Engineering a nanobody against a Hymenobacter TonB family protein

The target was a TonB family protein from Hymenobacter, possibly a single domain of it. Its site combined helices, an intervening loop and a C-terminal strand.

Target sequence: MQQDSMRAALFWSKTPLLKRGIGQRFERKQLIPEDNTYFSYIARMISFPVEAMRAMTEGTVTMRLTIDAAGRVVDSKLVESTIPTGAAGEASMVQQAQCVLRQVRFEPSTGGSEEVLRVSYAVN

Starting nanobody: QVQLQESGGGLEQPGGSLRLSCATSGVSFETESEGWYRQAPGKQRELVATFLKNGKKDYADFVEGRFTISRDNAKNTVYLQMNGLRPEDTAVYYCHAVVPLPVKLLNIRYWGQGTQVTVSS

Computed backbone of the complex, before any changes:
């Protein structure tokens, strides 16, 4: 955890800031090229927890992020999950998604905003 | 496109050894994990050994030091050296990889076709 947090901080210091509305654009299949670049950085930071890997647990985690005017994520909340309740690794999968998404940075704006993002584990 | 191809299975005596190989293509150095699962008849597929993203190796408890996972990056090949084989190791062994798809915040699990390992009683 501590090593992963330090690595994540170095990663974000080198990436461009995300444009707000990226969650809605993803859901509407209207991603712009910058969004794809940002998703690439985010996806590289998401790790499949060992407990879930061992148990072959799968599913999608939907997170609501609260973002302040400076573009920092100040809260994250699980709003939906397709991971079977009580499945081995469920808590770790949610925690991993939260950990990564709280480190995301957005462009500054005149006020706060919310983003809804989905993280999917291992479904082909 | 990710493809995994296993080899090295076969029939062995108790206490014997086998080396499984998994040649991979379409997988970058940034894979989440690469390793091996097995499935015996009537049982669920279970982890045997894997490399994790941080370079750490993870082994199932039943391995008990008998198996060693290794990797040749020049050949994009992951190996499972199996020593001290027992009849209960009889199973189909599957090569396995977890690969992120950056454009969709998604990790995808890929499997090989499997290779049979049989340890006679």
């Amino acid at each position: 955890m501590q090593q992963d947090s330090m690595r994540a901080a170095l990663f974000w210091s080198k990436t461009p800031l995300l444009k707000r509305g990226i969650g809605q654009r993803f859901e509407r299949k209207q991603l712009i090229p910058e969004d794809n670049t940002y998703f690439s950085y985010i996806a590289r930071m998401i790790s499949f927890p060992v407990e879930a890997m061992r148990a072959m647990t799968e599913g999608t985690v939907t997170m609501r992020l609260t973002i302040d005017a400076a573009g920092r994520v100040v809260d994250s909340k699980l709003v939906e999950s397709t991971i079977p309740t009580g499945a081995a690794g469920e808590a770790s999968m949610v925690q991993q998604a939260q950990c990564v998404l709280r480190q995301v940075r957005f462009e500054p704006s005149t006020g706060g905003s919310e983003e809804v993002l989905r993280v999917s584990y291992a479904v082909n | 496109q990710v493809q995994l191809q296993e080899s090295g299975g076969g029939l062995e005596q108790p206490g014997g050894s086998l080396r499984l190989s998994c040649a991979t293509s379409g997988v970058s150095f940034e894979t989440e994990s690469e390793g091996w699962y097995r499935q015996a008849p009537g049982k669920q597929r279970e982890l045997v050994a894997t490399f994790l993203k941080n370079g750490k190796k993870d082994y199932a408890d039943f391995v008990e030091g008998r198996f060693t996972i290794s990797r040749d990056n020049a050949k994009n090949t992951v190996y499972l050296q199996m020593n001290g084989l027992r009849p209960e190791d009889t199973a189909v062994y599957y090569c396995h990889a977890v690969v992120p798809l950056p454009v969709k915040l998604l990790n995808i699990r890929y499997w090989g076709q499997g290779t049979q390992v049989t340890v006679s009683s």

Initially, the nanobody's CDR3 paired with the backbone of target S120 and A122, while CDR1, CDR2 and the framework met the stretch from target R44 to M56. All structures and binding effects were computed, not measured. Each variant was made from, and compared with, the working design, meaning the best so far. Replaced residues always belong to the nanobody, and their contact partners to the target.

1. L101M and L105T altered CDR3. L101 had no consistent partner, whereas L105 lay against target F39, I42, A43, R118 and V119 and hydrogen-bonded to the S120 backbone. The predicted effect was negative, and the starting design was kept. The variant could not be placed reliably. Small, polar threonine may have suited that hydrophobic patch poorly, although its effect was not isolated.

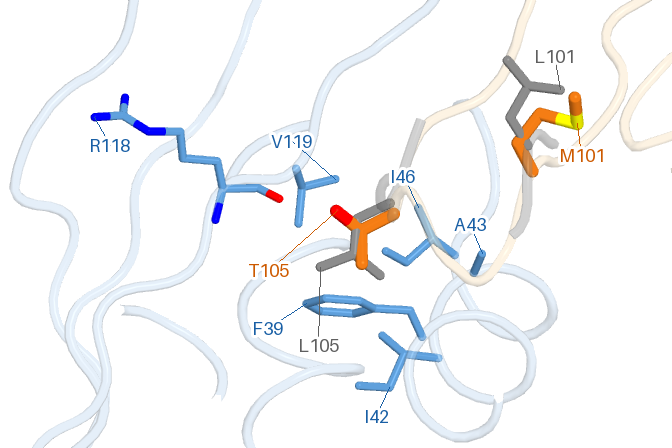
L105T and L101M overlaid on the earlier pose near target F39, I42 and V119, with old side chains gray, new ones orange and target residues blue. In every panel, a dashed line is a polar contact in that particular model; the text goes by what most predictions agree on, which may be fewer bonds.

2. L106F replaced a CDR3 leucine that rested on target S120. Predicted binding was reduced, so leucine stayed. No dependable pose emerged to explain why, though a bulky ring may have disturbed the strand pairing.

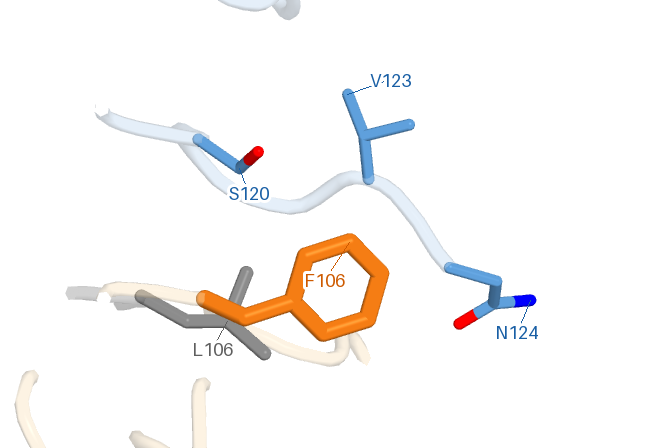
L106F with target S120, V123 and N124.

3. V103L and N107F changed a CDR3 valine touching target N36 and an asparagine paired with the backbone of S120 and A122. The predicted gain was large, and this became the working design. L103 still touched N36, while F107 kept the backbone bonds and added packing against target I46, F48 and Y121. Filling this hydrophobic space between loop and strand was the likeliest explanation, though L103 may have contributed.

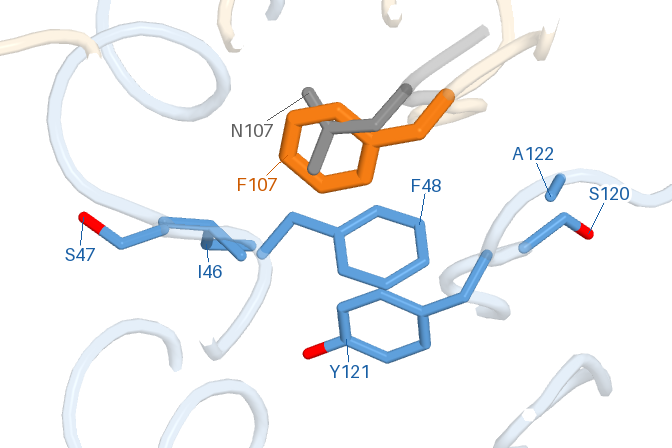
N107F with target I46, F48 and Y121.

4. S33V in CDR1 and K104L in CDR3 replaced residues touching target M53 and F26, respectively. The pair was predicted to destabilize the complex and was discarded. Both new side chains kept the same partners, so the contacts did not explain the loss.

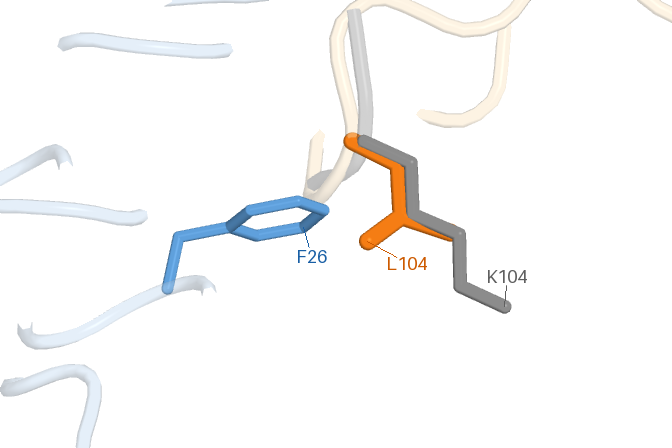
K104L beside target F26.

5. D58Y replaced a CDR2 aspartate salt-bridged to target R54, and L103S replaced the leucine on target N36. Predicted binding improved, and both were carried forward. Y58 lay against V50 and R54, S103 only grazed F26, L31, N36 and F39, and nanobody L52 gained contact with target M53. Tyrosine's broad face may have more than repaid the lost salt bridge.

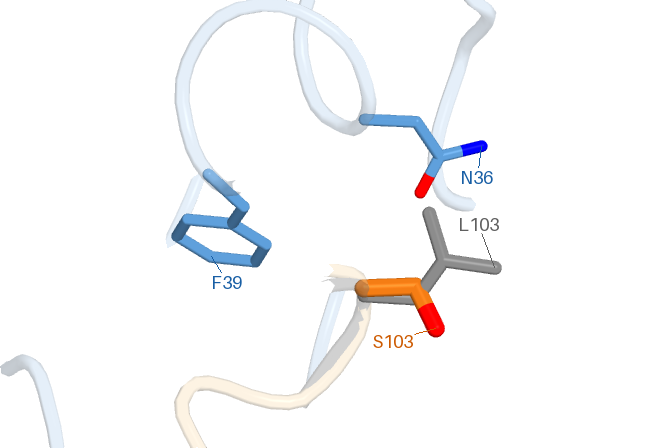
L103S near target N36 and F39.

6. F29Y in CDR1 and K104R in CDR3 altered residues resting on target R44 and F26, respectively. Predicted binding was essentially unchanged, and neither was adopted. Y29 had no lasting contact, R104 remained on F26, and nanobody L105 picked up target A43. These differences were perhaps minor or offsetting.

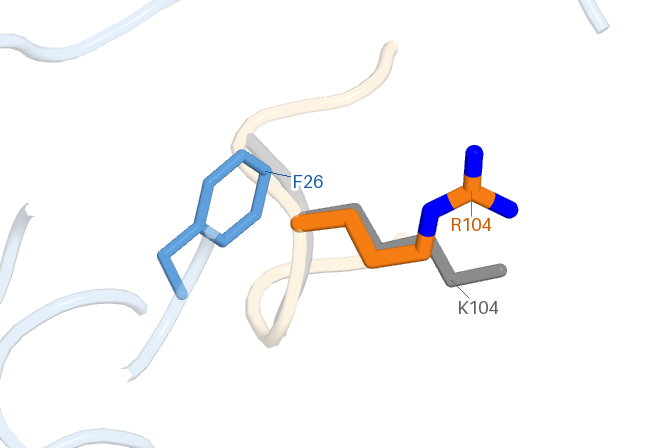
K104R beside target F26.

7. K53D replaced a CDR2 lysine hydrogen-bonded to the backbone of target R44 and I46, and P102F replaced a CDR3 proline on target S40. A large predicted loss followed, and the working design stood. D53 bonded to S47 instead, and F102 touched S40, A43 and R44. Nanobody E30 also gained a salt bridge to R44, and L105 reached A43. Losing lysine's backbone bonds or proline's restraint on the loop may have outweighed these additions.

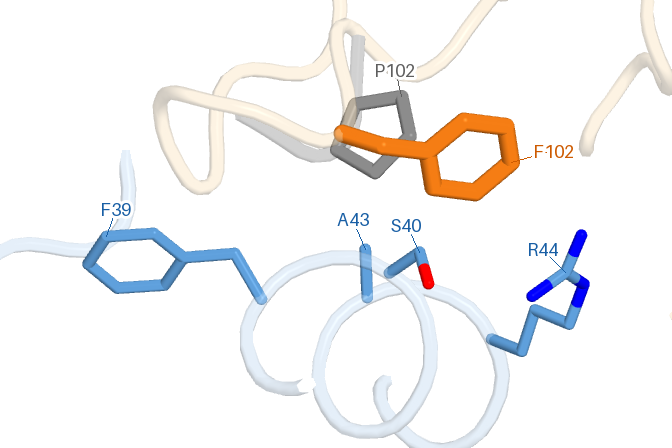
P102F with target S40, A43 and R44.

8. L52A and Y58H changed CDR2, where L52 covered target V50 and M53, and Y58 covered V50 and R54. By the model, the variant was less likely to bind, and it was set aside. A52 made no regular contact, and H58 retained only V50. The smaller side chains probably left too much of this helix uncovered.

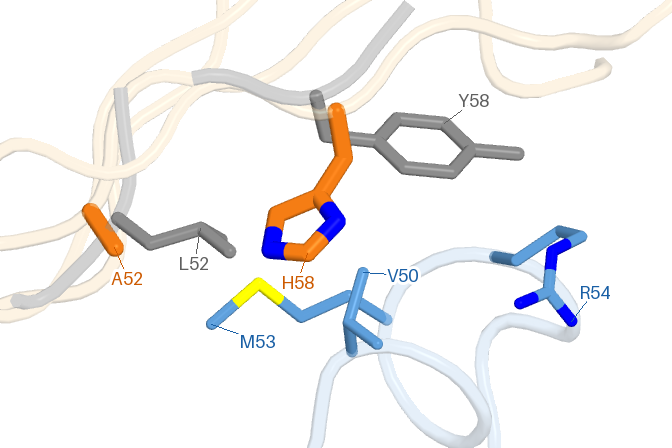
Y58H and L52A with target V50, M53 and R54.

9. E32K reversed the charge of a CDR1 residue that touched target S47 and F48 and bonded to the F48 backbone. It came with I108P, at a CDR3 position that skimmed target N124. The predicted effect was positive, and both entered the working design. K32 hydrogen-bonded to the backbone of A43, R44 and I46, while P108 only brushed A122 and N124. Nanobody K53 shifted its bonds to target M45 and S47, and L52 left V50. Lysine plausibly suited the exposed carbonyls at the helix end, and proline may have stiffened CDR3.

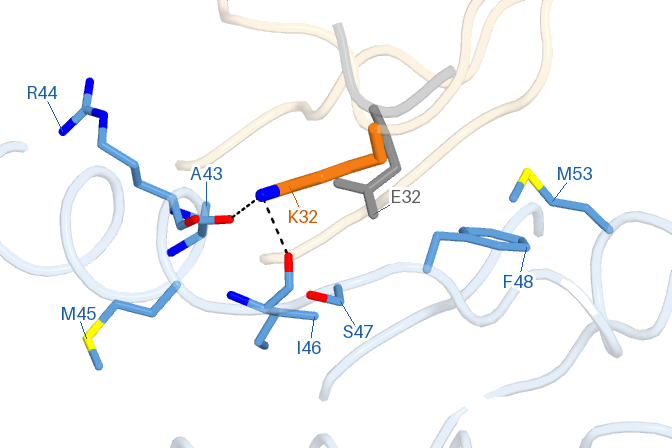
E32K with target A43, R44, I46 and F48.

10. L105I and R109W both lay in CDR3. L105 sat against target F39, I42, A43 and V119, while R109 touched M56 and A122, bonded to the T57 backbone and formed a salt bridge with E58. Predicted binding was sharply reduced, and neither was kept. I105 lost A43. W109 gave up T57 and E58 but met F48, M53, M56, A122 and V123, and paired with the backbone of A122 and N124. These contacts did not account for the loss; isoleucine's branching near the backbone or tryptophan's bulk may have strained the fit.

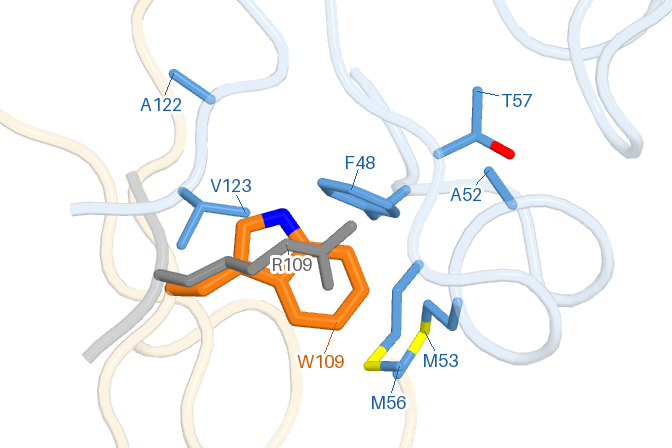
R109W with target F48, M53, M56 and V123.

11. R109L alone replaced the same arginine, with its contacts to target M56, T57, E58 and A122. It was predicted to stabilize the complex and was retained. L109 rested on M53 and formed backbone bonds with A122 and N124. Nanobody Y37 moved its packing from M56 to M53, L52 moved from M53 to V50, F107 regained Y121, and K53 lost S47. Longer strand pairing with a moderately sized hydrophobic side chain apparently outweighed the salt bridge.

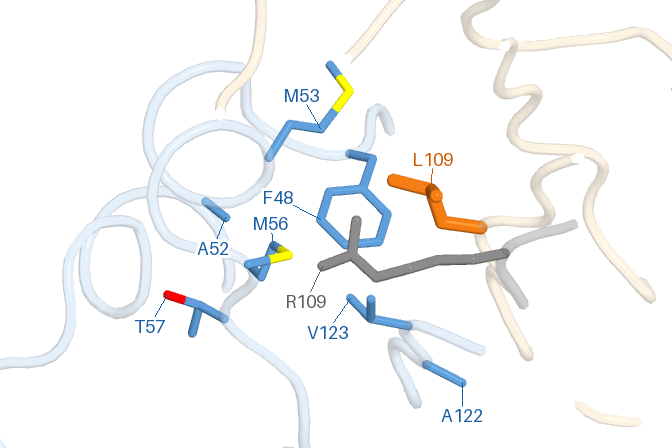
R109L with target M53, M56 and A122.

12. E30I replaced a CDR1 glutamate salt-bridged to target R44, and F107L replaced the ring lying among target A43, I46, V119 and Y121. The predicted effect was strongly negative, leaving the working design in place. I30 had no stable partner, and L107 kept its backbone bonds but packed only against I46. Nanobody F29 lost S40 and A43, and K32 lost its bond to A43. An underfilled hydrophobic space, the missing salt bridge or both could have been responsible.

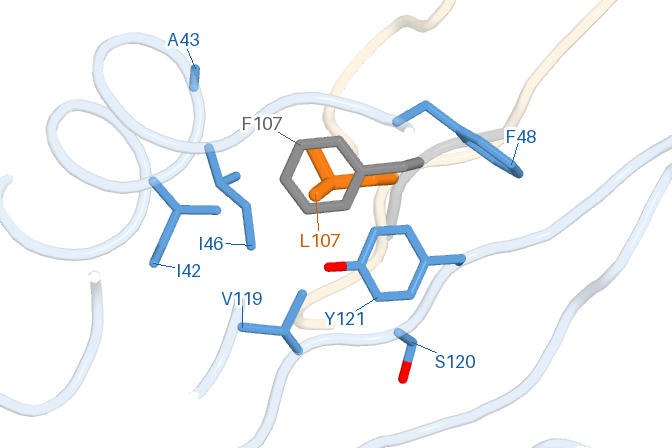
F107L with target A43, I46, V119 and Y121.

13. F29W enlarged the ring on target S40, A43 and R44, and L105M replaced the leucine on F39, I42, R118 and V119. The predicted effect was about neutral, and neither was taken forward. W29 kept the same partners, while M105 touched F26, F39 and I42 and preserved the S120 backbone bond. Flexible, hydrophobic methionine seemed an adequate substitute for leucine.

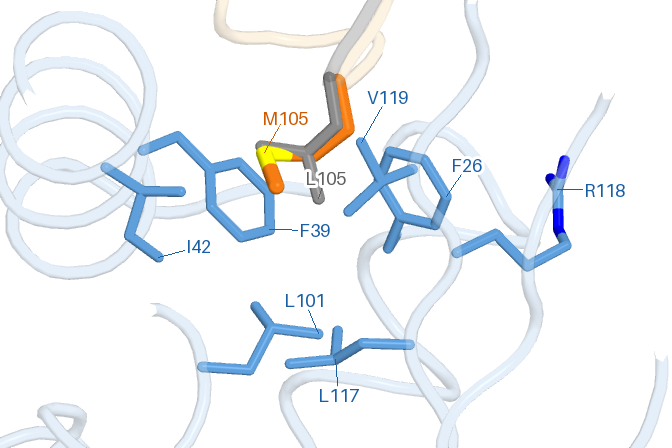
L105M with target F26, F39, I42 and V119.

14. K53S replaced a lysine now salt-bridged to target D4. F107P replaced the phenylalanine that contacted target A43, I46, V119 and Y121 and paired with S120 and A122. The model made this variant far less likely to bind, and it was dropped. Its pose was too uncertain to assign contacts. Proline lacks both an aromatic ring and a backbone NH, so it probably disrupted packing and pairing, although K53S may also have mattered.

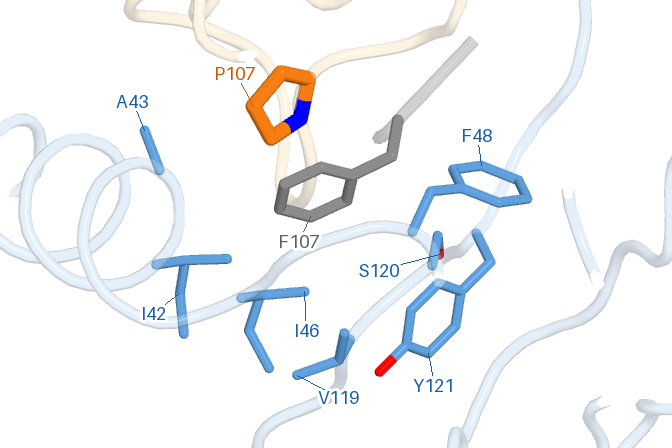
F107P with target I46, S120 and Y121.

15. F29E and L106D put acids in place of the ring on target S40, A43 and R44 and the leucine on S120. Predicted binding was about the same, so the working design remained. E29 had no persistent contact, and D106 still touched S120. Nanobody S103 bonded to N36, K104 met F26, L105 exchanged R118 for A43, and P102 lost S40 and A43. Either the replaced side chains contributed little, or the CDR3 adjustments compensated.

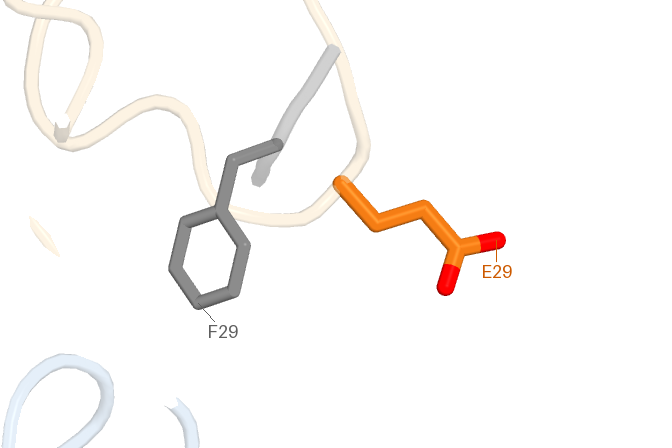
F29E with the earlier nanobody overlaid on the new pose and no target residue near enough to draw.

The best design was variant 11, carrying E32K, D58Y, V103S, N107F, I108P and R109L relative to the start. Its predicted binding was greatly improved, and its interface was modelled with confidence.

Final nanobody: QVQLQESGGGLEQPGGSLRLSCATSGVSFETKSEGWYRQAPGKQRELVATFLKNGKKYYADFVEGRFTISRDNAKNTVYLQMNGLRPEDTAVYYCHAVVPLPSKLLFPLYWGQGTQVTVSS

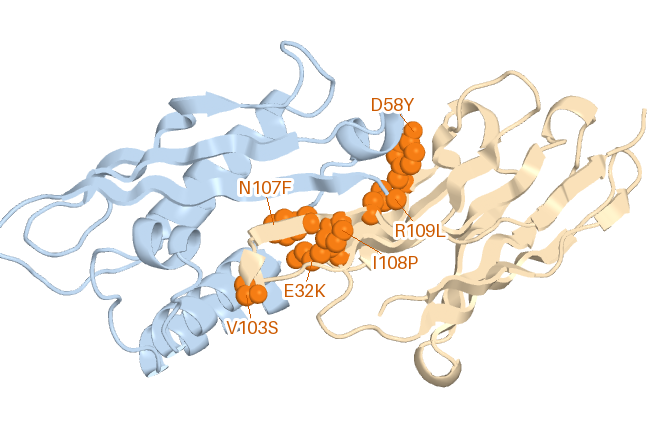
The final complex, with the target pale blue, the nanobody pale orange and the replaced side chains as orange spheres.

The predictions favored a CDR3 paired with the backbone of target S120, A122 and N124 and presenting alternating hydrophobic side chains: leucine or methionine at nanobody position 105, phenylalanine at 107 and leucine at 109. Around it, they favored nanobody K32 at the helix end near target A43 to I46, and L52 and Y58 over target V50 and R54. Nanobody positions 29 and 103 appeared permissive, and 106 accepted aspartate but not phenylalanine.

The other cautions came from paired replacements and were therefore less certain. In the nanobody, the predictions argued against threonine or isoleucine at 105, leucine or proline at 107, tryptophan at 109, smaller residues at 52 and 58, added hydrophobicity at 33 and 104, and giving up E30, K53 or P102. Side chains that fitted the site and preserved strand pairing appeared to matter more than extra contacts.